The site on this protease propeptide/inhibitor from Agaricomycetes posed a mixed chemical problem. Its strands carried hydrophobic side chains alongside acidic ones, and a neighboring threonine-containing loop offered hydroxyls and backbone groups. An antibody Fv had to cover the nonpolar surface while compensating polar groups for the water it displaced. All structures and outcomes here were computed, and remain predictions unverified by measurement.

Target sequence: MSGKYIVVFKSTASQEDISKFKETVTSEGGEIGQTFATTMKGFSATLSQKTLTQFNSLQEDPNSPIDYIEPDGVVTTQ

Starting Fv: VH: QVQLQQSGPRLVRPSQTLSLTCAISGDSDDDDEKADSWIRQSPSRGLEWLGRTYLNDEWSNDYAVSVKSRITVNPDTSRNQFTLQLNSVTPEDTALYYCARDAMYRSRFFPLYWGQGTLVTVSS VL: QSALTQPASVSGSPGQSITISCTGTSSTDYLMKGVTWYQQHPDKAPKVLLYYNSKRPSGVSSRFSGSKSGNTASLTISGLQAEDQADYHCSSRANFYQDVFGGGTKLTVL

Numbering was sequential along each chain, with no antibody scheme applied. At the start, CDR-H2 lay along target residues F36 to M40, CDR-H3 reached target D67, Y68 and E70, and CDR-L3 covered target I6, F36 and M40. A script chose the changes, making each variant from the template, meaning the best design up to that point.

## Variant 1

Introduced together, heavy-chain D32Y/R106G and light-chain N95L severely compromised predicted affinity. Heavy-chain D32 had made a backbone hydrogen bond to target T39, and heavy-chain R106 a salt bridge with target D67 and a backbone hydrogen bond to Y68. Light-chain N95 had only grazed target G73 and V74. The variant could not be placed reliably; loss of the salt bridge was plausible as a cause, but was not isolated.

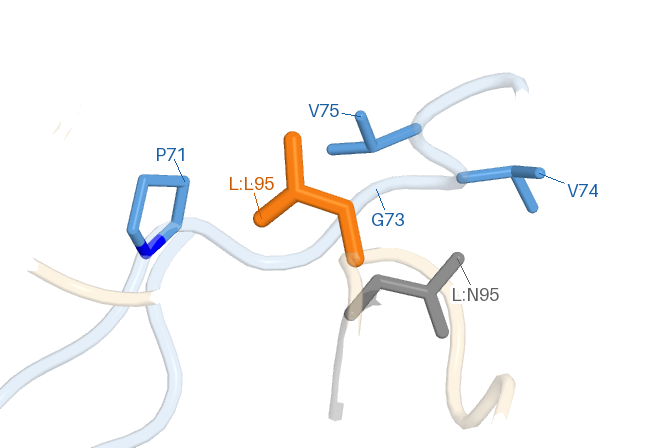
Light-chain N95L laid onto the template pose, with the old side chain gray, the new one orange, and target P71, G73, V74 and V75 blue. The close-ups each come from a single predicted structure, whose polar contacts are dashed; some don't hold up in repeat predictions, and the text doesn't count them.

## Variant 2

When heavy-chain M104F was modeled, the complex was destabilized. The CDR-H3 methionine had rested against target T39, and no dependable pose emerged with phenylalanine. A rigid ring may have suited this loop less well than a flexible chain.

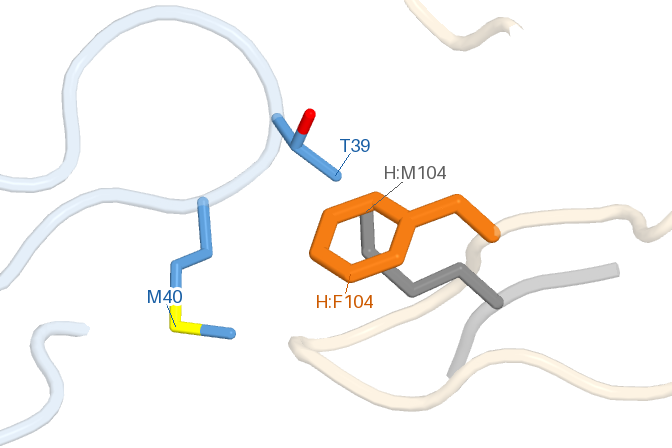
Heavy-chain M104F beside target T39 and M40.

## Variant 3

Computed against the template, light-chain F96W was about flat for binding. In CDR-L3, tryptophan kept the phenylalanine's contacts with target I6, F36 and M40 and added V8 and E70, while heavy-chain L55 lost its packing against target T38. The patch apparently had room for a larger aromatic ring without rewarding it, and the change was not kept.

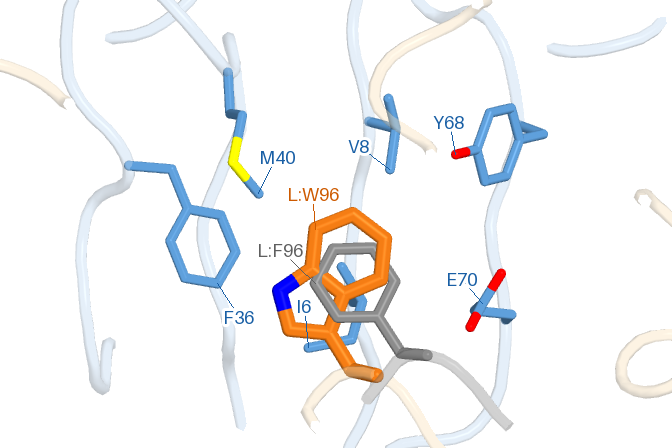
Light-chain F96W among target I6, V8, F36, M40 and E70.

## Variant 4

In predicted binding, the light-chain Y30N variant was essentially unchanged. The CDR-L1 tyrosine had lain against target P71 and V75, whereas asparagine touched target E70 and hydrogen-bonded to it. A polar contact seemed to make up for the lost packing. The template retained tyrosine.

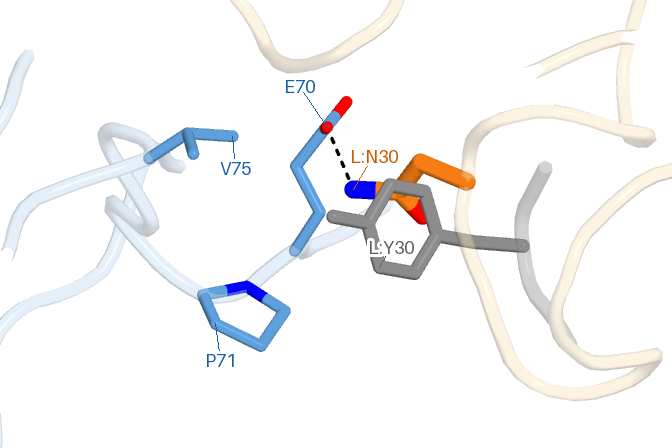
Light-chain Y30N near target E70, P71 and V75.

## Variant 5

Placed in the binder, heavy-chain D57N/S107T and light-chain F96I gave a much lower predicted affinity. Heavy-chain D57 had hydrogen-bonded to target T38, while heavy-chain S107 had touched target M40 and made a backbone hydrogen bond to Y68. The variant also lacked the ring over the hydrophobic patch. Its geometry was uncertain, so no single change could be blamed.

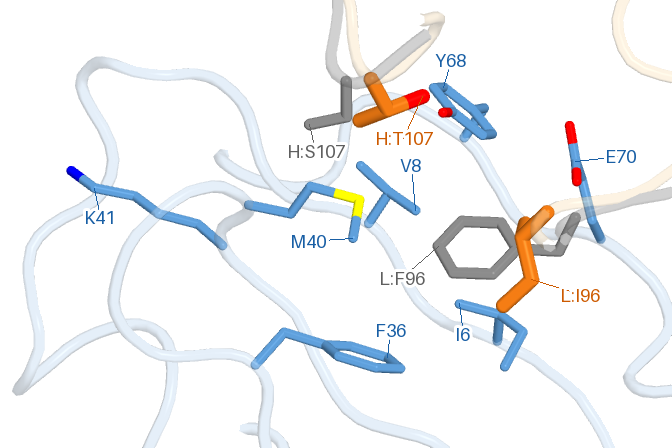
Light-chain F96I and heavy-chain S107T laid onto the template pose near target I6, F36, M40 and Y68.

## Variant 6

Modeling heavy-chain D32L gave a less stable complex. This CDR-H1 aspartate had bonded to target T39 through the backbone, which leucine could in principle also do. With no trustworthy pose for the variant, the contacts did not explain the loss.

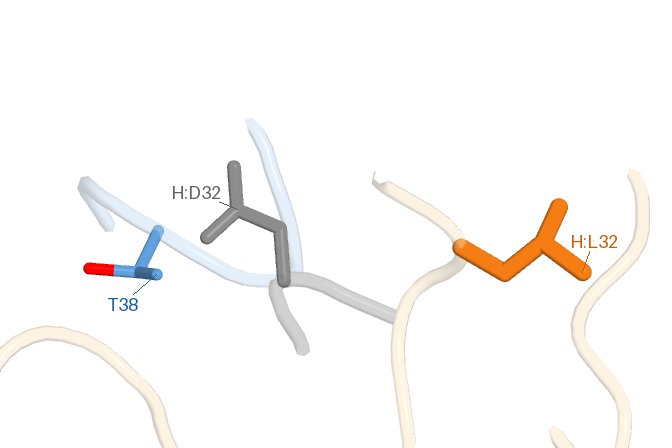
Heavy-chain D32L overlaid on the template pose beside target T38.

## Variant 7

Relative to the template, light-chain F96P was computed to be strongly negative for binding. Proline removed the ring that had covered target I6, F36 and M40, and the Fv found no clear placement. Both lost hydrophobic contact and proline's restriction of the CDR-L3 backbone could have contributed.

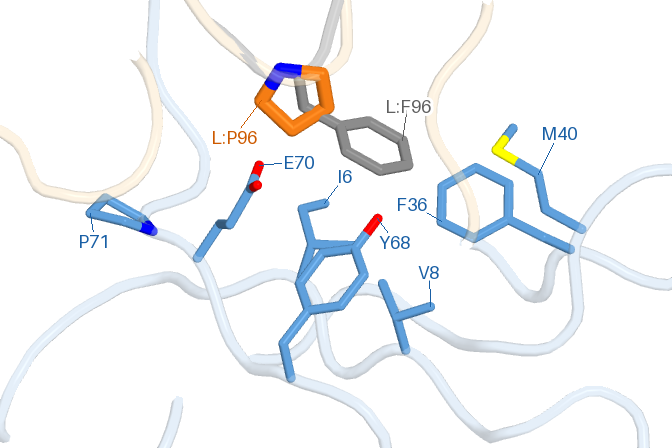
Light-chain F96P laid onto the template pose among target I6, V8, F36 and M40.

## Variant 8

Binding-wise, the variant with heavy-chain R106L/R108K and light-chain Y30Q was predicted to be badly impaired. Heavy-chain R106 and R108 had formed salt bridges with target D67 and E70, respectively, and light-chain Y30 had covered target P71 and V75. Leucine removed a charge, and lysine altered the reach of another. Poorer pairing with the acidic strand was possible, though the new contacts were unresolved.

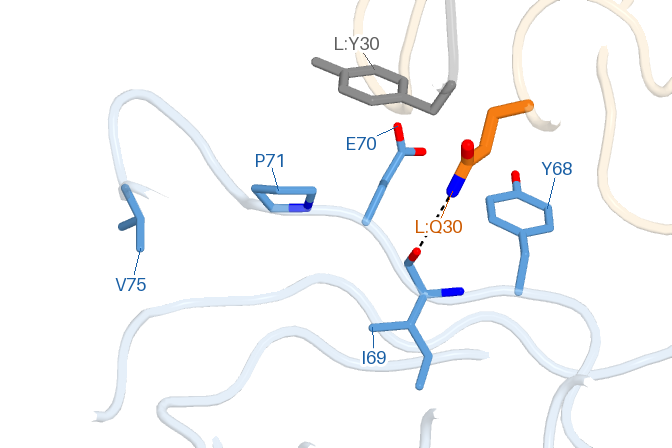
Light-chain Y30Q near target Y68, E70, P71 and V75.

## Variant 9

Introduced alone, heavy-chain R108H compromised predicted affinity. Arginine had paired with target E70, and the histidine variant gave no reliable pose. Being shorter and mostly neutral, histidine probably could not replace the salt bridge that arginine made in this template.

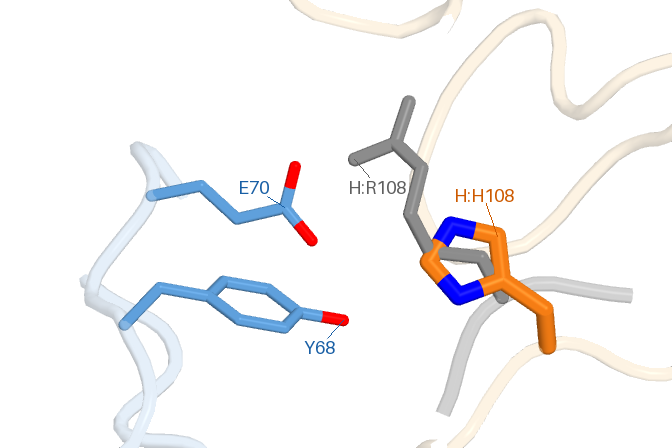
Heavy-chain R108H beside target Y68 and E70.

## Variant 10

When light-chain R93I/A94W/Y97N was modeled, the complex was greatly destabilized. In CDR-L3, R93 had formed a salt bridge with target E70, A94 had brushed target V75, and Y97 had hydrogen-bonded to target D72. The new arrangement was uncertain. Lost charge, added bulk or a shortened hydrogen-bonding side chain could each have mattered.

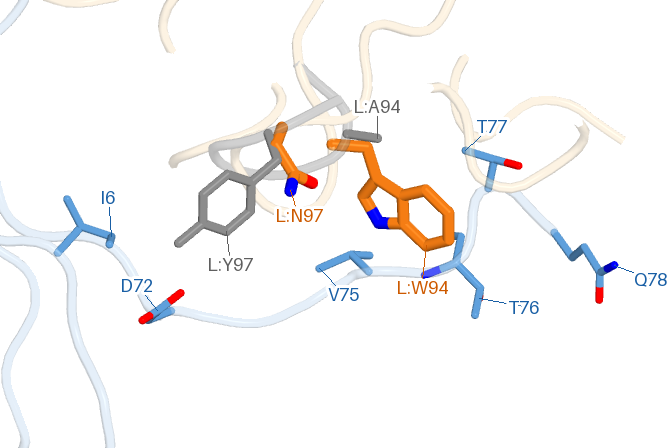
Light-chain A94W/Y97N overlaid on the template pose near target I6, D72, V75 and T76.

## Variant 11

Computed against the template, heavy-chain D57S with light-chain T28D/R93M was very unfavorable for binding. The original residues had, in that order, hydrogen-bonded to target T38, touched V75 and paired with E70. No pose was well defined. Removing a positive light-chain charge while adding a negative one may have been costly near an acidic surface, but the changes were not separated.

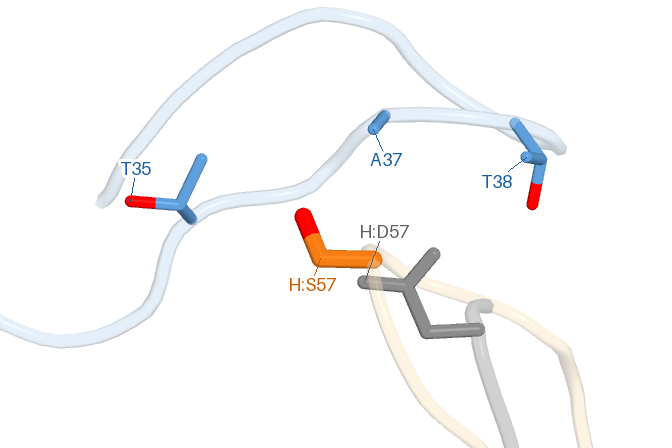
Heavy-chain D57S near target T35, A37 and T38.

## Variant 12

In predicted binding, the light-chain Y97W variant was severely impaired. Tyrosine had hydrogen-bonded to target D72, and tryptophan could not be positioned with confidence. Aromatic character alone seemed insufficient here, suggesting a need for the hydroxyl, the smaller ring, or both.

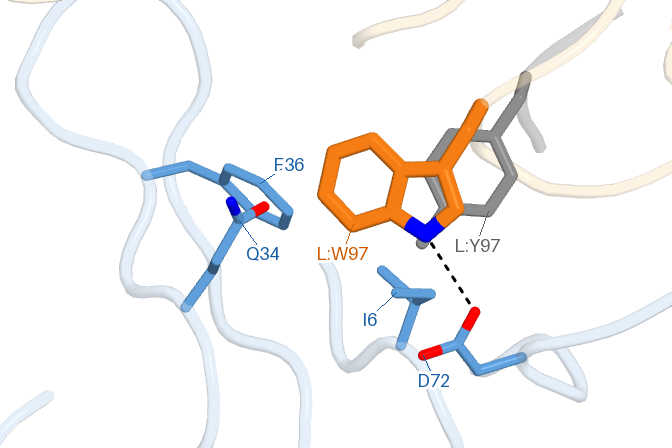
Light-chain Y97W near target I6, Q34, F36 and D72.

## Variant 13

Built into the binder, heavy-chain D32S and light-chain F96M/V100T sharply reduced predicted affinity. Heavy-chain D32 had bonded to target T39 and light-chain F96 had covered the hydrophobic patch, while light-chain V100 had made no consistent target contact. Loss of the ring was one candidate explanation, but the pose was too uncertain to confirm it. The starting Fv remained the template.

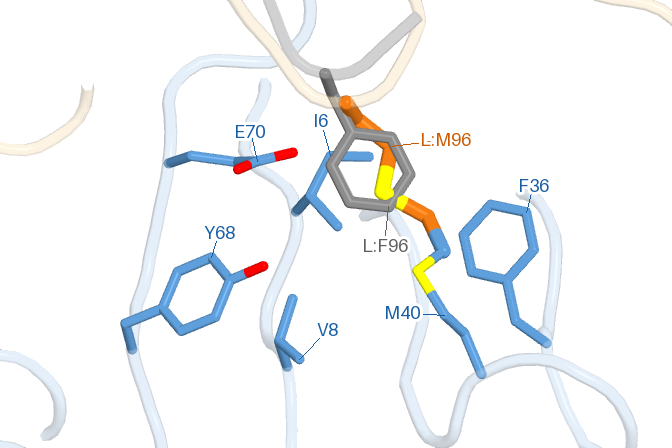
Light-chain F96M among target I6, V8, F36 and M40.

## Variant 14

When heavy-chain N56D/S60F and light-chain K33R were modeled, the complex was greatly stabilized, and this variant became the template.

In CDR-H2, N56 had touched target F36 and hydrogen-bonded to the backbone of A37. Aspartate lay along target F36 to T39 and hydrogen-bonded to the backbone of A37, T38, T39 and M40, as well as to the T38 side chain. A carboxylate accepts hydrogen bonds at both oxygens, which probably suited the loop's backbone NH groups and hydroxyl.

Neither heavy-chain S60 nor light-chain K33 had made a persistent target contact. The new phenylalanine rested against target Q34 and F36, and the new CDR-L1 arginine lay against target Y68 and formed a salt bridge with E70. Heavy-chain L55 lost its packing against target T38. This variant alone could not apportion the gain among the changes.

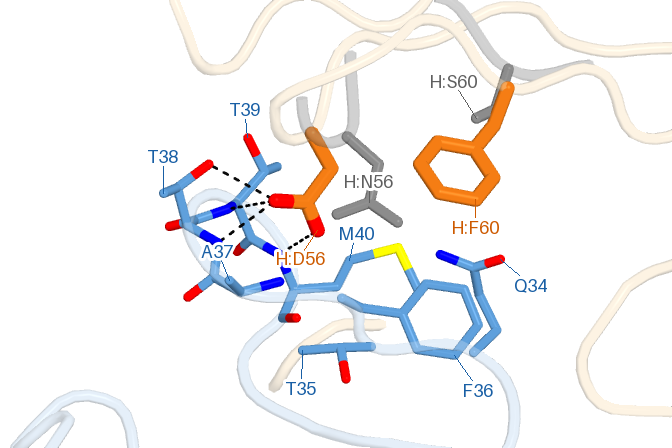
Heavy-chain N56D/S60F along target Q34 through M40.

## Variant 15

Computed against the new template, the light-chain R33K reversion was roughly flat for binding. Lysine lost the salt bridge with target E70 and only skimmed Y68, while heavy-chain S107 gained a hydrogen bond to the target M40 backbone. This suggested that the preceding gain came mainly from the heavy-chain pair. Arginine stayed in the template.

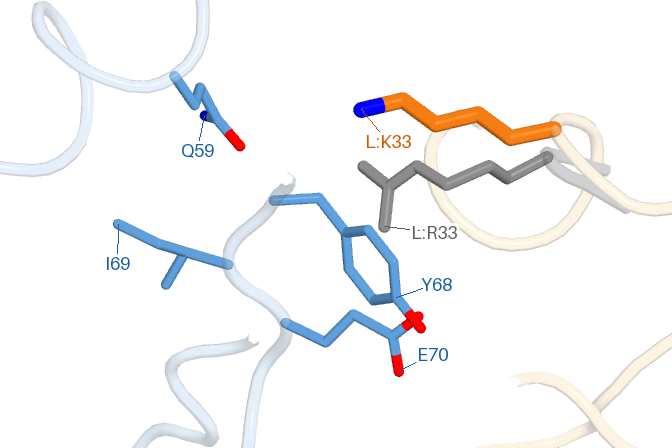
Light-chain R33K near target Q59, Y68, I69 and E70.

## Variant 16

Binding-wise, the heavy-chain D56E variant was predicted to be about unchanged. Glutamate preserved the hydrogen bonds to the target backbone from A37 to M40 and to the T38 side chain, though its packing narrowed to target F36 and T39. Light-chain N95 gained contact with target G73. The loop appeared to accept a carboxylate at either length, and aspartate was retained.

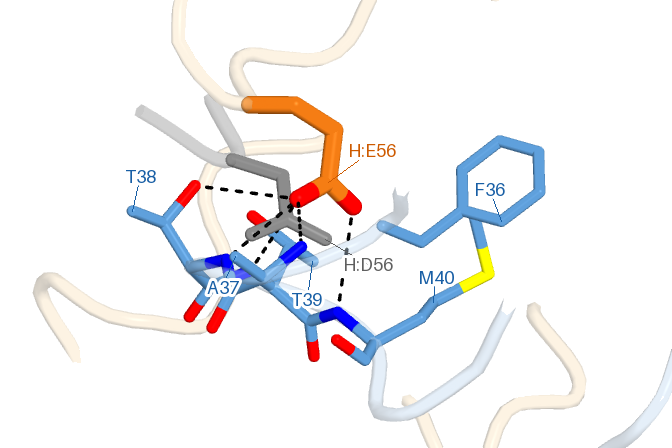
Heavy-chain D56E against target F36, A37, T38, T39 and M40.

## Variant 17

Introduced together, heavy-chain D56M/R106N and light-chain R33H gave a far weaker predicted affinity. Methionine lacked the carboxylate that had engaged the target loop, and the other changes removed arginines paired with target D67 and E70. No credible pose was obtained. Since the light-chain R33 salt bridge had seemed dispensable, the heavy-chain changes were the likelier causes, although neither was tested alone.

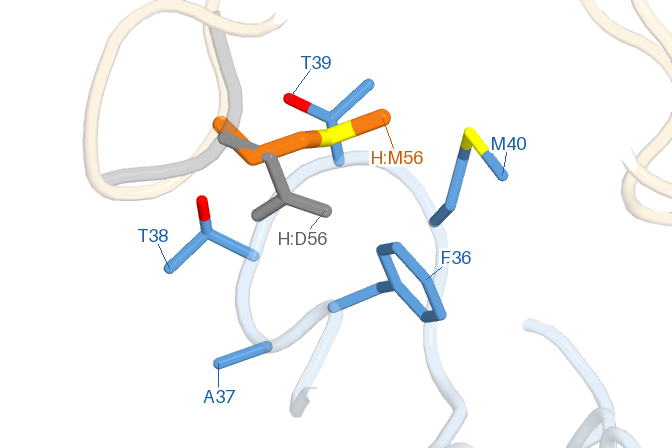
Heavy-chain D56M laid onto the template pose along target F36 through M40.

## Variant 18

When heavy-chain R108H was modeled on the current template, the complex was stabilized, and the change was kept. Here arginine had made only glancing contact with target Y68 and E70, whereas histidine sat against Y68 and hydrogen-bonded to it. Heavy-chain K34 also gained contact with target T39, and heavy-chain S107 a hydrogen bond to the target M40 backbone.

The same change had been unfavorable in variant 9, where it replaced an arginine paired with target E70. In this template, light-chain R33 and R93 paired with that glutamate, so histidine probably gained its contacts with little to give up.

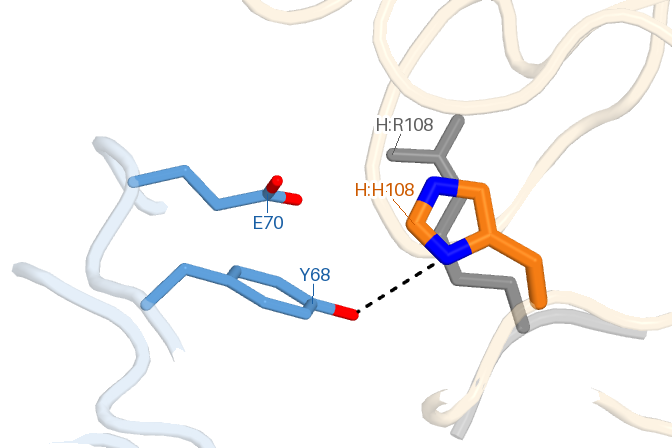
Heavy-chain R108H with target Y68 and E70.

## The resulting design

Variant 18 was the best design overall, carrying heavy-chain N56D/S60F/R108H and light-chain K33R. Its predicted binding was far better than that of the starting Fv, with moderate confidence in the modeled interface.

Final Fv: VH: QVQLQQSGPRLVRPSQTLSLTCAISGDSDDDDEKADSWIRQSPSRGLEWLGRTYLDDEWFNDYAVSVKSRITVNPDTSRNQFTLQLNSVTPEDTALYYCARDAMYRSHFFPLYWGQGTLVTVSS VL: QSALTQPASVSGSPGQSITISCTGTSSTDYLMRGVTWYQQHPDKAPKVLLYYNSKRPSGVSSRFSGSKSGNTASLTISGLQAEDQADYHCSSRANFYQDVFGGGTKLTVL

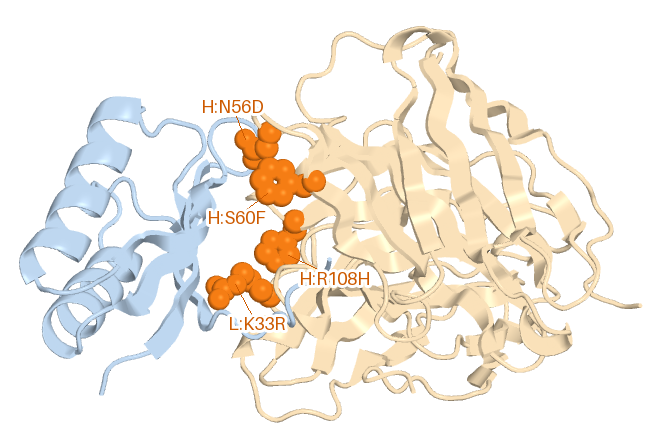
The whole final complex, with the target pale blue, the binder pale orange, and side chains that differ from the start as orange spheres.

## What the predictions favored

At the target's A37 to M40 loop, the predictions favored a carboxylate at heavy-chain 56, either aspartate or glutamate, together with phenylalanine at heavy-chain 60 against target Q34 and F36. Their separate contributions remained unknown. Over target I6, F36 and M40, they favored phenylalanine or tryptophan at light-chain 96. Proline was strongly disfavored there, while isoleucine and methionine appeared only in unfavorable combinations.

Along the acidic stretch, the better models kept heavy-chain R106 opposite target D67, light-chain R93 opposite target E70, and light-chain Y97 beside target D72, although those arginines were only ever replaced alongside other changes. Heavy-chain 108 depended on context: arginine was preferred while it paired with target E70, and histidine against target Y68 once that pairing had gone. Light-chain 30 tolerated asparagine, and light-chain 33 either lysine or arginine.

The predictions argued against tryptophan at light-chain 97, phenylalanine at heavy-chain 104 and leucine at heavy-chain 32, each tested on the starting Fv. Overall, they favored a binder that offered hydrogen-bond acceptors to the loop, aromatic rings to the hydrophobic surface and positive charge to the acidic strand.